# Fitting a minibinder to the strand edge of a MobA-like protein

The binder covers an exposed β-strand, the helices beside it and their connecting loops on a MobA-like NTP transferase domain-containing protein from Chloroflexota. This 79-residue minibinder pairs its third strand with the target's strand and lays its second helix against one of those helices.

Target sequence: MISAILTSAGESSRMGTPKPLLKWPDSVLKRDVTLIEYQVSQLSASSVNQIIVVLGHEADKIISYISDDKVDCVVNNDYKKGKSGSIKTGMKLVNHDSEAILLLAIDQPRSTSLINKVIDSHSWNQPQITSPTYRGKGGHPIIFSSDLKSELLSITEEKKGIRDVIMRNEKNVKRIPIDSDEISLDLNTPNEYNIAYRQRWKNLY

Starting binder: SPMTEDEKEDLAEMEERLENADLDSEIYLAMPLKSGAEVYVTGDGHLIWDGAHLLTFDMKTAIVNAFYEFMARVDEIRQ

This is the structural model for those sequences.
């Protein structure tokens, strides 16, 4: 049993459009969907059993694009207090029988194939943490054993969120090399988004 | 998609129950909807629901707006 937390709570002040509503190419549909629809669809097609979507900023505009029956939604009214609060909010909805928690943010679009590769690696020998790497640098998604639930529930922005959990468990992190920079893609700025969007369409032809 | 008549009734009941909520409670609202969805508002300021896929677009938006209006009143009282 694997639970995924998709954080989609932050403000998108630089983007002009809420990040979850940005257009993103769907390779199966061969058309644009919203980023939130893409992320939920890729998680839903993966080996995860539960999808928790944590909303915050402009949740009233975003919620209507979530219609998957595997999704549990939560709106965090305190989203301005940072990403650690949103992760903790999602952790409260994790099913009691979940063995692992997969963390992903809305600005980190990942294919089902990549998600499943990280899940399969985690399931093989069940380390405390599974982290994909590209050229020696860690990326996303990251999977945490349910043994770390209490640590994930205790994260704060002052202690640098999930990085603190990773550092405390450094000797038990399984790093898997991925021959793709997909694990490093982050849509933080309009320029990064535009480049990634155009390149993705280019790759779909 | 527009709200159904059942959803309009559910929304009115949700708003009434939130108006009368015990602000010292750990749970301000736990309400089954006629669609089979269920809505929760927690004392630590979270809106949670099961069965979002059972609701119309306009109902989802309305539930979130009712939550925001309620939390704004709670925040005003607690300042």
């Amino acid at each position: 049993m694997i639970s995924a937390i998709l954080t989609s709570a932050g403000e998108s002040s630089r983007m002009g459009t809420p990040k979850p509503l940005l257009k993103w190419p769907d390779s199966v549909l061969k058309r644009d969907v919203t980023l939130i629809e893409y992320q939920v669809s890729q998680l839903s097609a993966s080996s995860v059993n539960q999808i928790i979507v944590v909303l915050g900023h402009e949740a009233d505009k975003i919620i209507s694009y979530i219609s998957d029956d595997k999704v549990d939604c939560v709106v965090n009214n305190d989203y301005k207090k940072g990403k650690s609060g949103s992760i903790k909010t999602g952790m409260k909805l994790v099913n009691h029988d979940s063995e692992a928690i997969l963390l992903l943010a809305i600005d980190q679009p990942r294919s089902t194939s990549l998600i499943n590769k990280v899940i399969d690696s985690h399931s093989w020998n069940q380390p405390q943490i599974t982290s994909p790497t590209y050229r020696g640098k860690g990326g996303h998604p990251i999977i945490f054993s349910s043994d770390l639930k209490s640590e994930l529930l205790s994260i704060t922005e002052e202690k640098k969120g999930i990085r603190d959990v990773i550092m405390r468990n450094e000797k038990n992190v399984k790093r898997i090399p991925i021959d793709s920079d997909e694990i490093s893609l982050d849509l933080n700025t309009p320029n990064e988004y535009n480049i990634a969007y155009r390149q993705r369409w280019k790759n779909l032809y | 998609s527009p709200m159904t008549e059942d959803e309009k009734e559910d929304l009115a009941e949700m708003e009434e129950r939130l108006e009368n909520a015990d602000l010292d409670s750990e749970i301000y609202l736990a309400m089954p909807l006629k669609s089979g969805a269920e809505v929760y508002v927690t004392g630590d300021g979270h809106l949670i629901w099961d069965g979002a896929h059972l609701l119309t677009f306009d109902m989802k938006t309305a539930i979130v707006n009712a939550f925001y209006e309620f939390m704004a009143r709670v925040d005003e009282i607690r300042q």

The paired target strand runs from Val71 to Asn76, with Ala59, Asp60, Ile63 and Ser64 on one neighboring helix and Thr89, Lys92 and Leu93 on another. All structures and outcomes here are computed predictions, with no experiment behind them. Each trial mutates the running best, initially the starting binder, and is compared with it.

## Trial 1: F57G

Phe57, in the binder's second helix, rests on target Ser64 and hydrogen-bonds to it through its backbone. With glycine there, the design is expected to be a stronger binder, and F57G is carried forward. Gly57 hardly reaches Ser64, so the ring appears dispensable, though the contacts do not explain the gain.

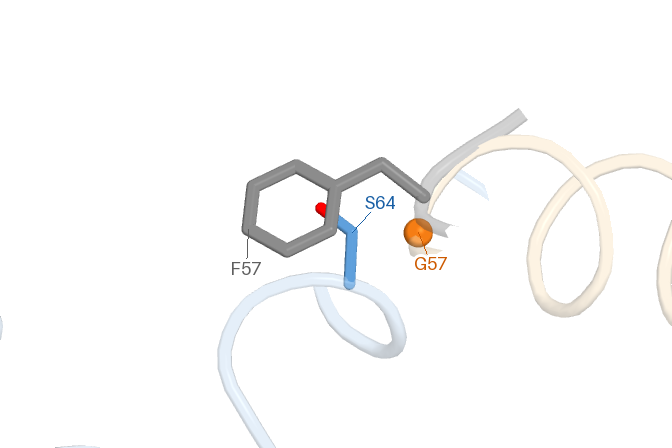
F57G beside target Ser64, with the old side chain in gray, the new residue in orange and target residues in blue. In every panel, a dashed line is a polar contact in that particular model; the discussion ignores those that don't recur across predictions.

## Trial 2: K60E

Binder Lys60, in the same helix, lies against target Ile63 and hydrogen-bonds to the backbone of target Ile66. Glutamate is expected to make a much weaker binder, so lysine stays. No reliable bound structure emerges, but a carboxylate cannot donate lysine's hydrogen bond, which may account for the loss.

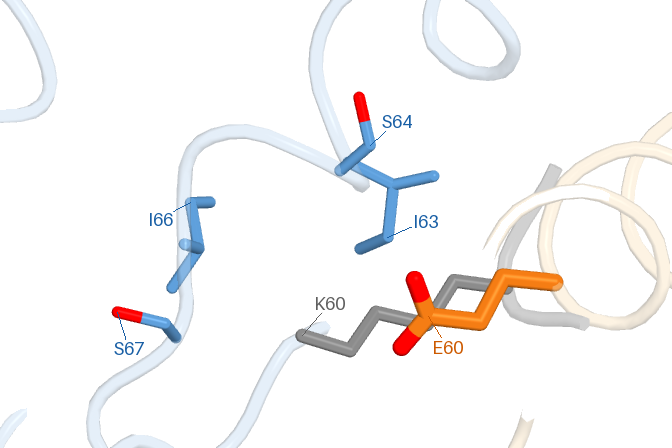
K60E with target Ile63, Ser64, Ile66 and Ser67.

## Trial 3: K60I

This mutation puts a branched hydrocarbon where Lys60 meets target Ile63 and the Ile66 backbone. A far weaker binder is predicted, and the mutation is dropped. The binding geometry is uncertain, but hydrophobic bulk alone apparently cannot replace lysine's reach and charged tip.

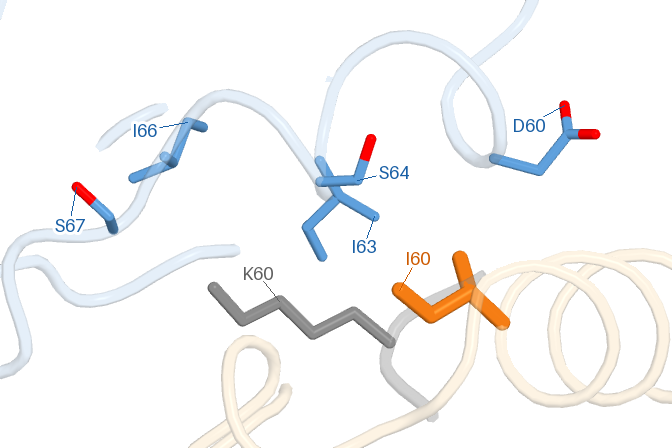
K60I near target Asp60, Ile63, Ser64 and Ile66.

## Trial 4: K60R

Arginine keeps the positive charge of Lys60 while changing the group that meets the target's Ile66 backbone. This variant is expected to be a weaker binder and is set aside. Arg60 lies against target Ile63 and Ser64 and hydrogen-bonds to their backbones instead. Its broader tip probably fits the site less well than lysine's compact amine.

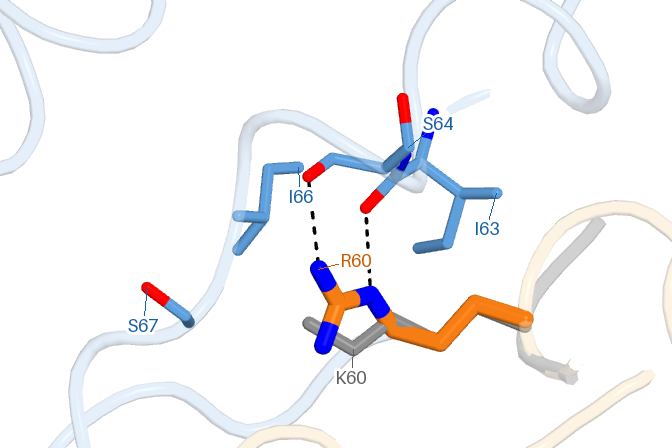
K60R alongside target Ile63, Ser64, Ile66 and Ser67.

## Trial 5: K60V

Here valine replaces Lys60, which reaches target Ile63 and Ile66. The prediction is a much weaker binder, leaving the running best unchanged. The complex cannot be modelled with confidence, but valine is short and has no side-chain hydrogen-bond donor, so it likely shares isoleucine's problem.

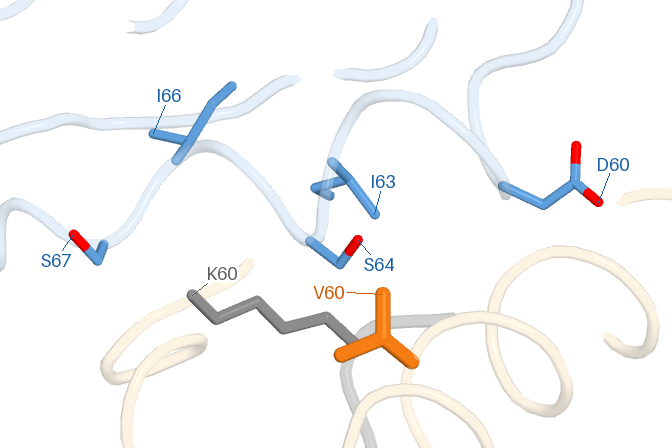
K60V with target Asp60, Ile63, Ser64 and Ile66.

## Trial 6: V64Y

Val64, on the binder's second helix, nestles among target Ala59, Asp60 and Ile63. Swapping it for tyrosine is expected to give a far weaker binder, so valine remains. There is no dependable structure to inspect, though a large ring plausibly cannot fit where the helices approach so closely.

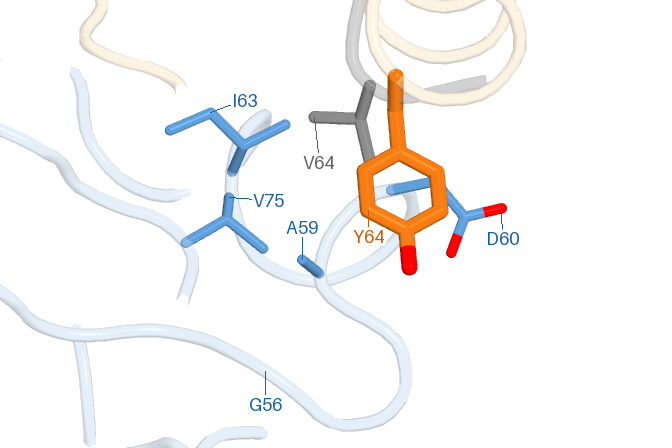
V64Y among target Gly56, Ala59, Asp60, Ile63 and Val75.

## Trial 7: M71W

Farther along that binder helix, Met71 touches target Asn77. Tryptophan leaves predicted binding about the same and is not adopted. Trp71 meets the same asparagine, suggesting that the extra ring surface finds little more to cover.

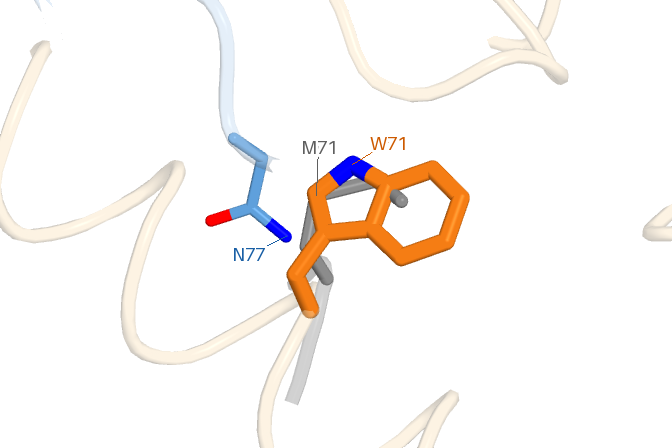
M71W next to target Asn77.

## Trial 8: F67A

Phe67 reaches from the binder's second helix to target Val75 and Asn77. Trimmed to alanine, the design is expected to be a much weaker binder, and phenylalanine is retained. The variant has no convincing placement on the target. Removing the ring probably leaves a gap beside the paired strands.

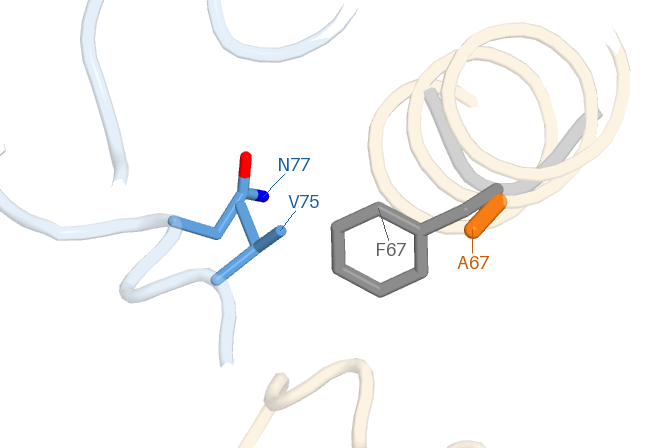
F67A with target Val75 and Asn77.

## Trial 9: W49I

Trp49, in the binder's third strand, contacts target Ile63 and Cys73 and pairs backbone to backbone with Cys73. The isoleucine variant is expected to be a much stronger binder and becomes the running best. Ile49 keeps the backbone hydrogen bond but loses the side-chain packing, so contacts alone do not explain the result. Perhaps a β-branched residue steadies the strand, or the indole crowds the interface.

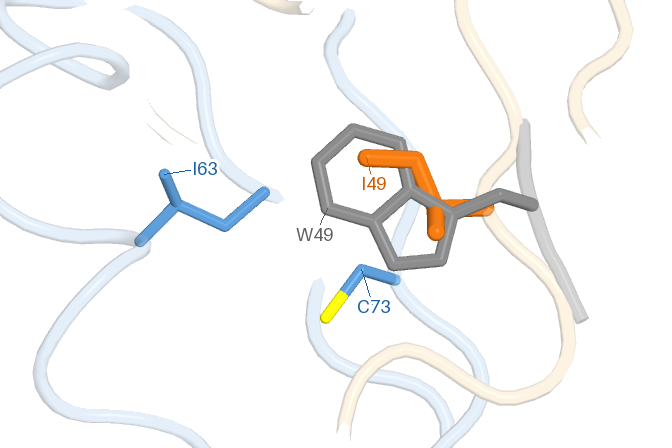
W49I beside target Ile63 and Cys73.

## Trial 10: A52I

Ala52, in the binder loop after that strand, only grazes target Cys73. Isoleucine gives what is predicted to be a stronger binder, so A52I joins F57G and W49I. Ile52 reaches target Ile63, Ile66, Val71 and Cys73, likely filling a hydrophobic patch that a methyl group leaves mostly uncovered.

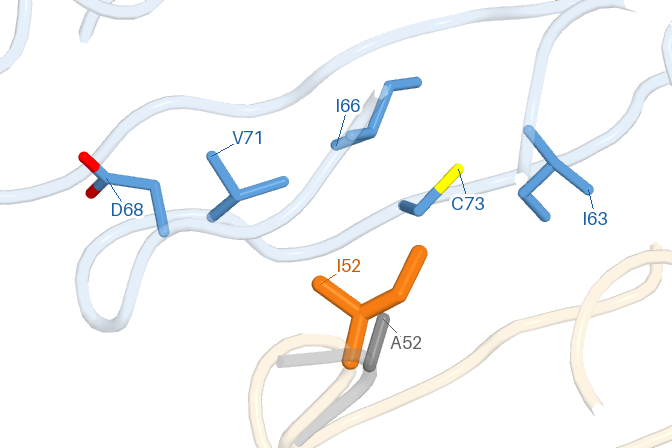
A52I among target Ile63, Ile66, Val71 and Cys73.

## Trial 11: N65R

Asn65, on the binder's second helix, makes only glancing contact with target Asp60. With arginine, expected binding is essentially unchanged, and the running best stands. Arg65 does lean on Asp60 and form a salt bridge, but the cost of desolvating the charges and ordering a flexible side chain may cancel the benefit.

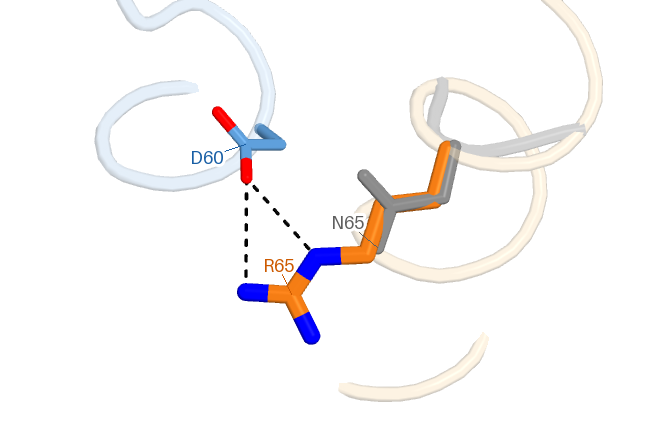
N65R with target Asp60.

## Trial 12: Y68F

Tyr68, in the same binder helix, touches target Val75 and hydrogen-bonds to the backbone of target Gly56. Removing its hydroxyl is expected to make neither a stronger nor a weaker binder, so tyrosine stays. Phe68 loses the hydrogen bond and contacts target Ala59 and Val75. Either that bond contributes little or the added packing offsets its loss.

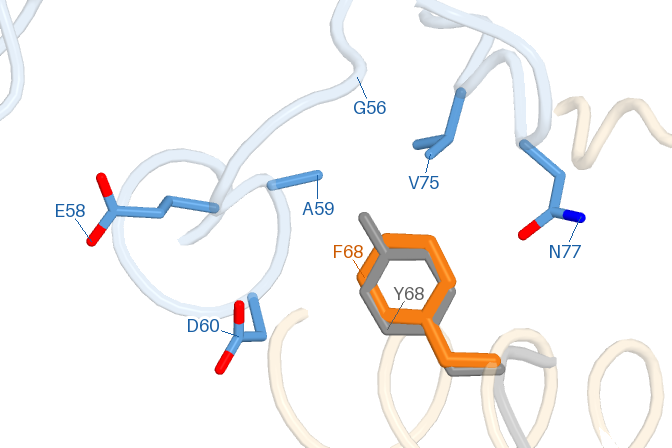
Y68F near target Gly56, Ala59 and Val75.

## Trial 13: D44E

Binder loop residue Asp44 forms a salt bridge with target Lys92. Lengthening it to glutamate makes no clear difference to predicted binding, and aspartate is kept. Glu44 forms the same bridge, so the loop and the flexible lysine seem able to accommodate either length.

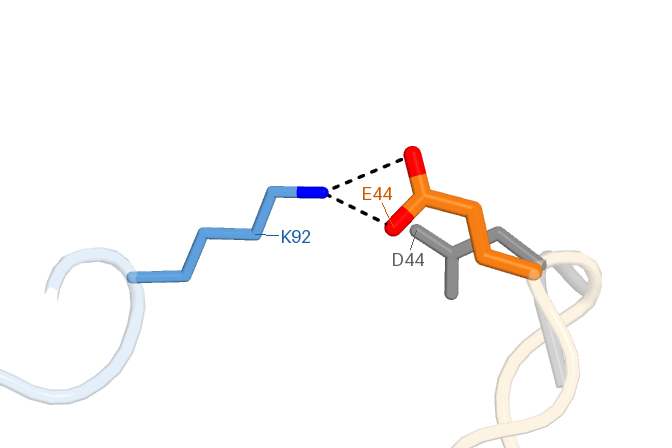
D44E beside target Lys92.

## Trial 14: K60Y

In the running best, Lys60 touches target Ile63 and Ser64 and still hydrogen-bonds to the Ile66 backbone. Tyrosine is expected to produce a far weaker binder and is discarded. Its contacts cannot be assigned reliably. Since arginine is the least damaging replacement tried, the site seems to prefer a long, flexible, positively charged donor.

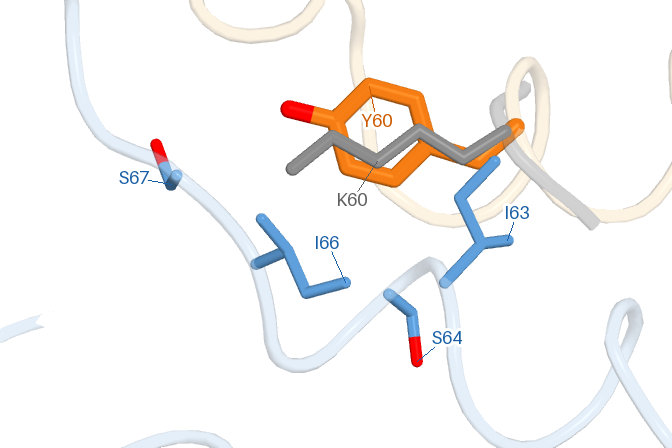
K60Y with target Ile63, Ser64, Ile66 and Ser67.

## Trial 15: L47W

Leu47, in the binder's third strand, meets target Val75 through both side-chain packing and backbone hydrogen bonding. A much weaker binder is expected with tryptophan, so leucine remains. Trp47 keeps those contacts and adds target Ile63. However, binder Gly45 loses its backbone pairing with target Asn77, and binder His46 loses its hydrogen bond and packing with target Asn76. The bulky ring probably pries that end of the strand away.

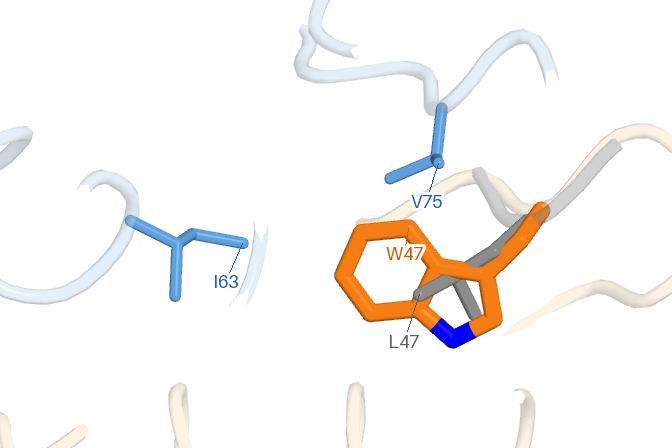
L47W next to target Ile63 and Val75.

## Trial 16: M71R

Arginine brings a charge to the binder helix where Met71 rests on target Asn77. Predicted binding stays roughly level, and the mutation is not kept. Arg71 still touches Asn77, while binder His46 loses its hydrogen bonds to target Asn76 and Thr89. As with tryptophan, position 71 appears tolerant, and those histidine bonds may not be essential.

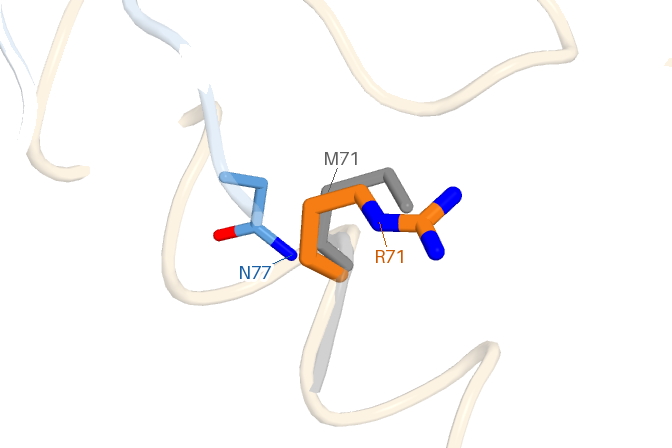
M71R with target Asn77.

## Trial 17: I48R

Ile48, on the binder's third strand, sits against target Val74 and Leu93. The arginine variant is expected to bind about as well, leaving the running best in place. Arg48 retains only the Leu93 contact, and binder His46 also loses touch with Val74. Arginine's aliphatic stem may supply enough packing here.

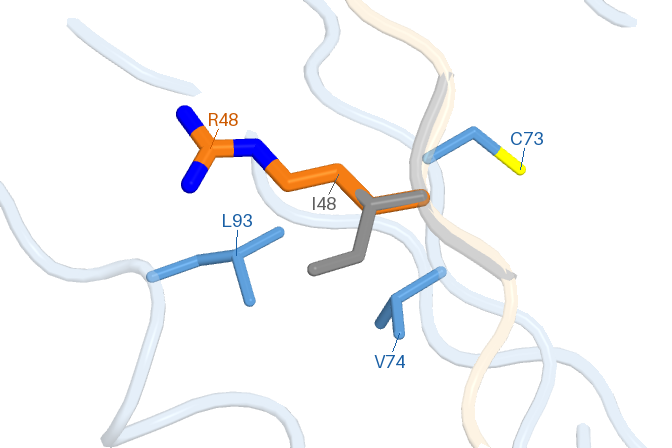
I48R near target Cys73, Val74 and Leu93.

## What this target wants from a binder

The best design overall carries F57G, W49I and A52I. It is expected to be a much stronger binder than the start, and its interface is modelled with confidence.

Final binder: SPMTEDEKEDLAEMEERLENADLDSEIYLAMPLKSGAEVYVTGDGHLIIDGIHLLTGDMKTAIVNAFYEFMARVDEIRQ

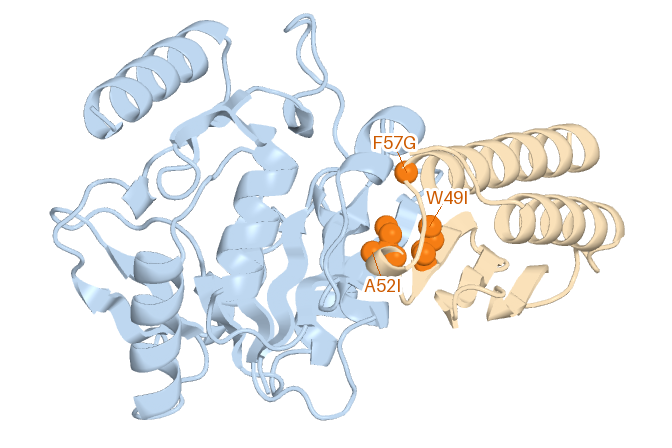
The whole final complex, with the target in pale blue, the binder in pale orange and side chains that differ from the start as orange spheres.

The predictions favor intact backbone pairing of binder Gly45, Leu47 and Ile49 with target Asn77, Val75 and Cys73, respectively. Medium-sized aliphatic side chains suit binder positions 47 and 49, while isoleucine at 52 covers the hydrophobic patch between the target's strand and helix. On the binder's second helix, they favor lysine at 60 to reach the target's Ile66 backbone, compact valine at 64, and phenylalanine at 67 over target Val75 and Asn77. Glycine is preferred to phenylalanine at 57.

Binder positions 44, 48, 65, 68 and 71 accept the substitutions tried without predicted gain, even when a salt bridge is added. The changes to avoid, on these predictions, are replacing Lys60, stripping the ring from Phe67, and placing bulky aromatics at 47, 49 or 64.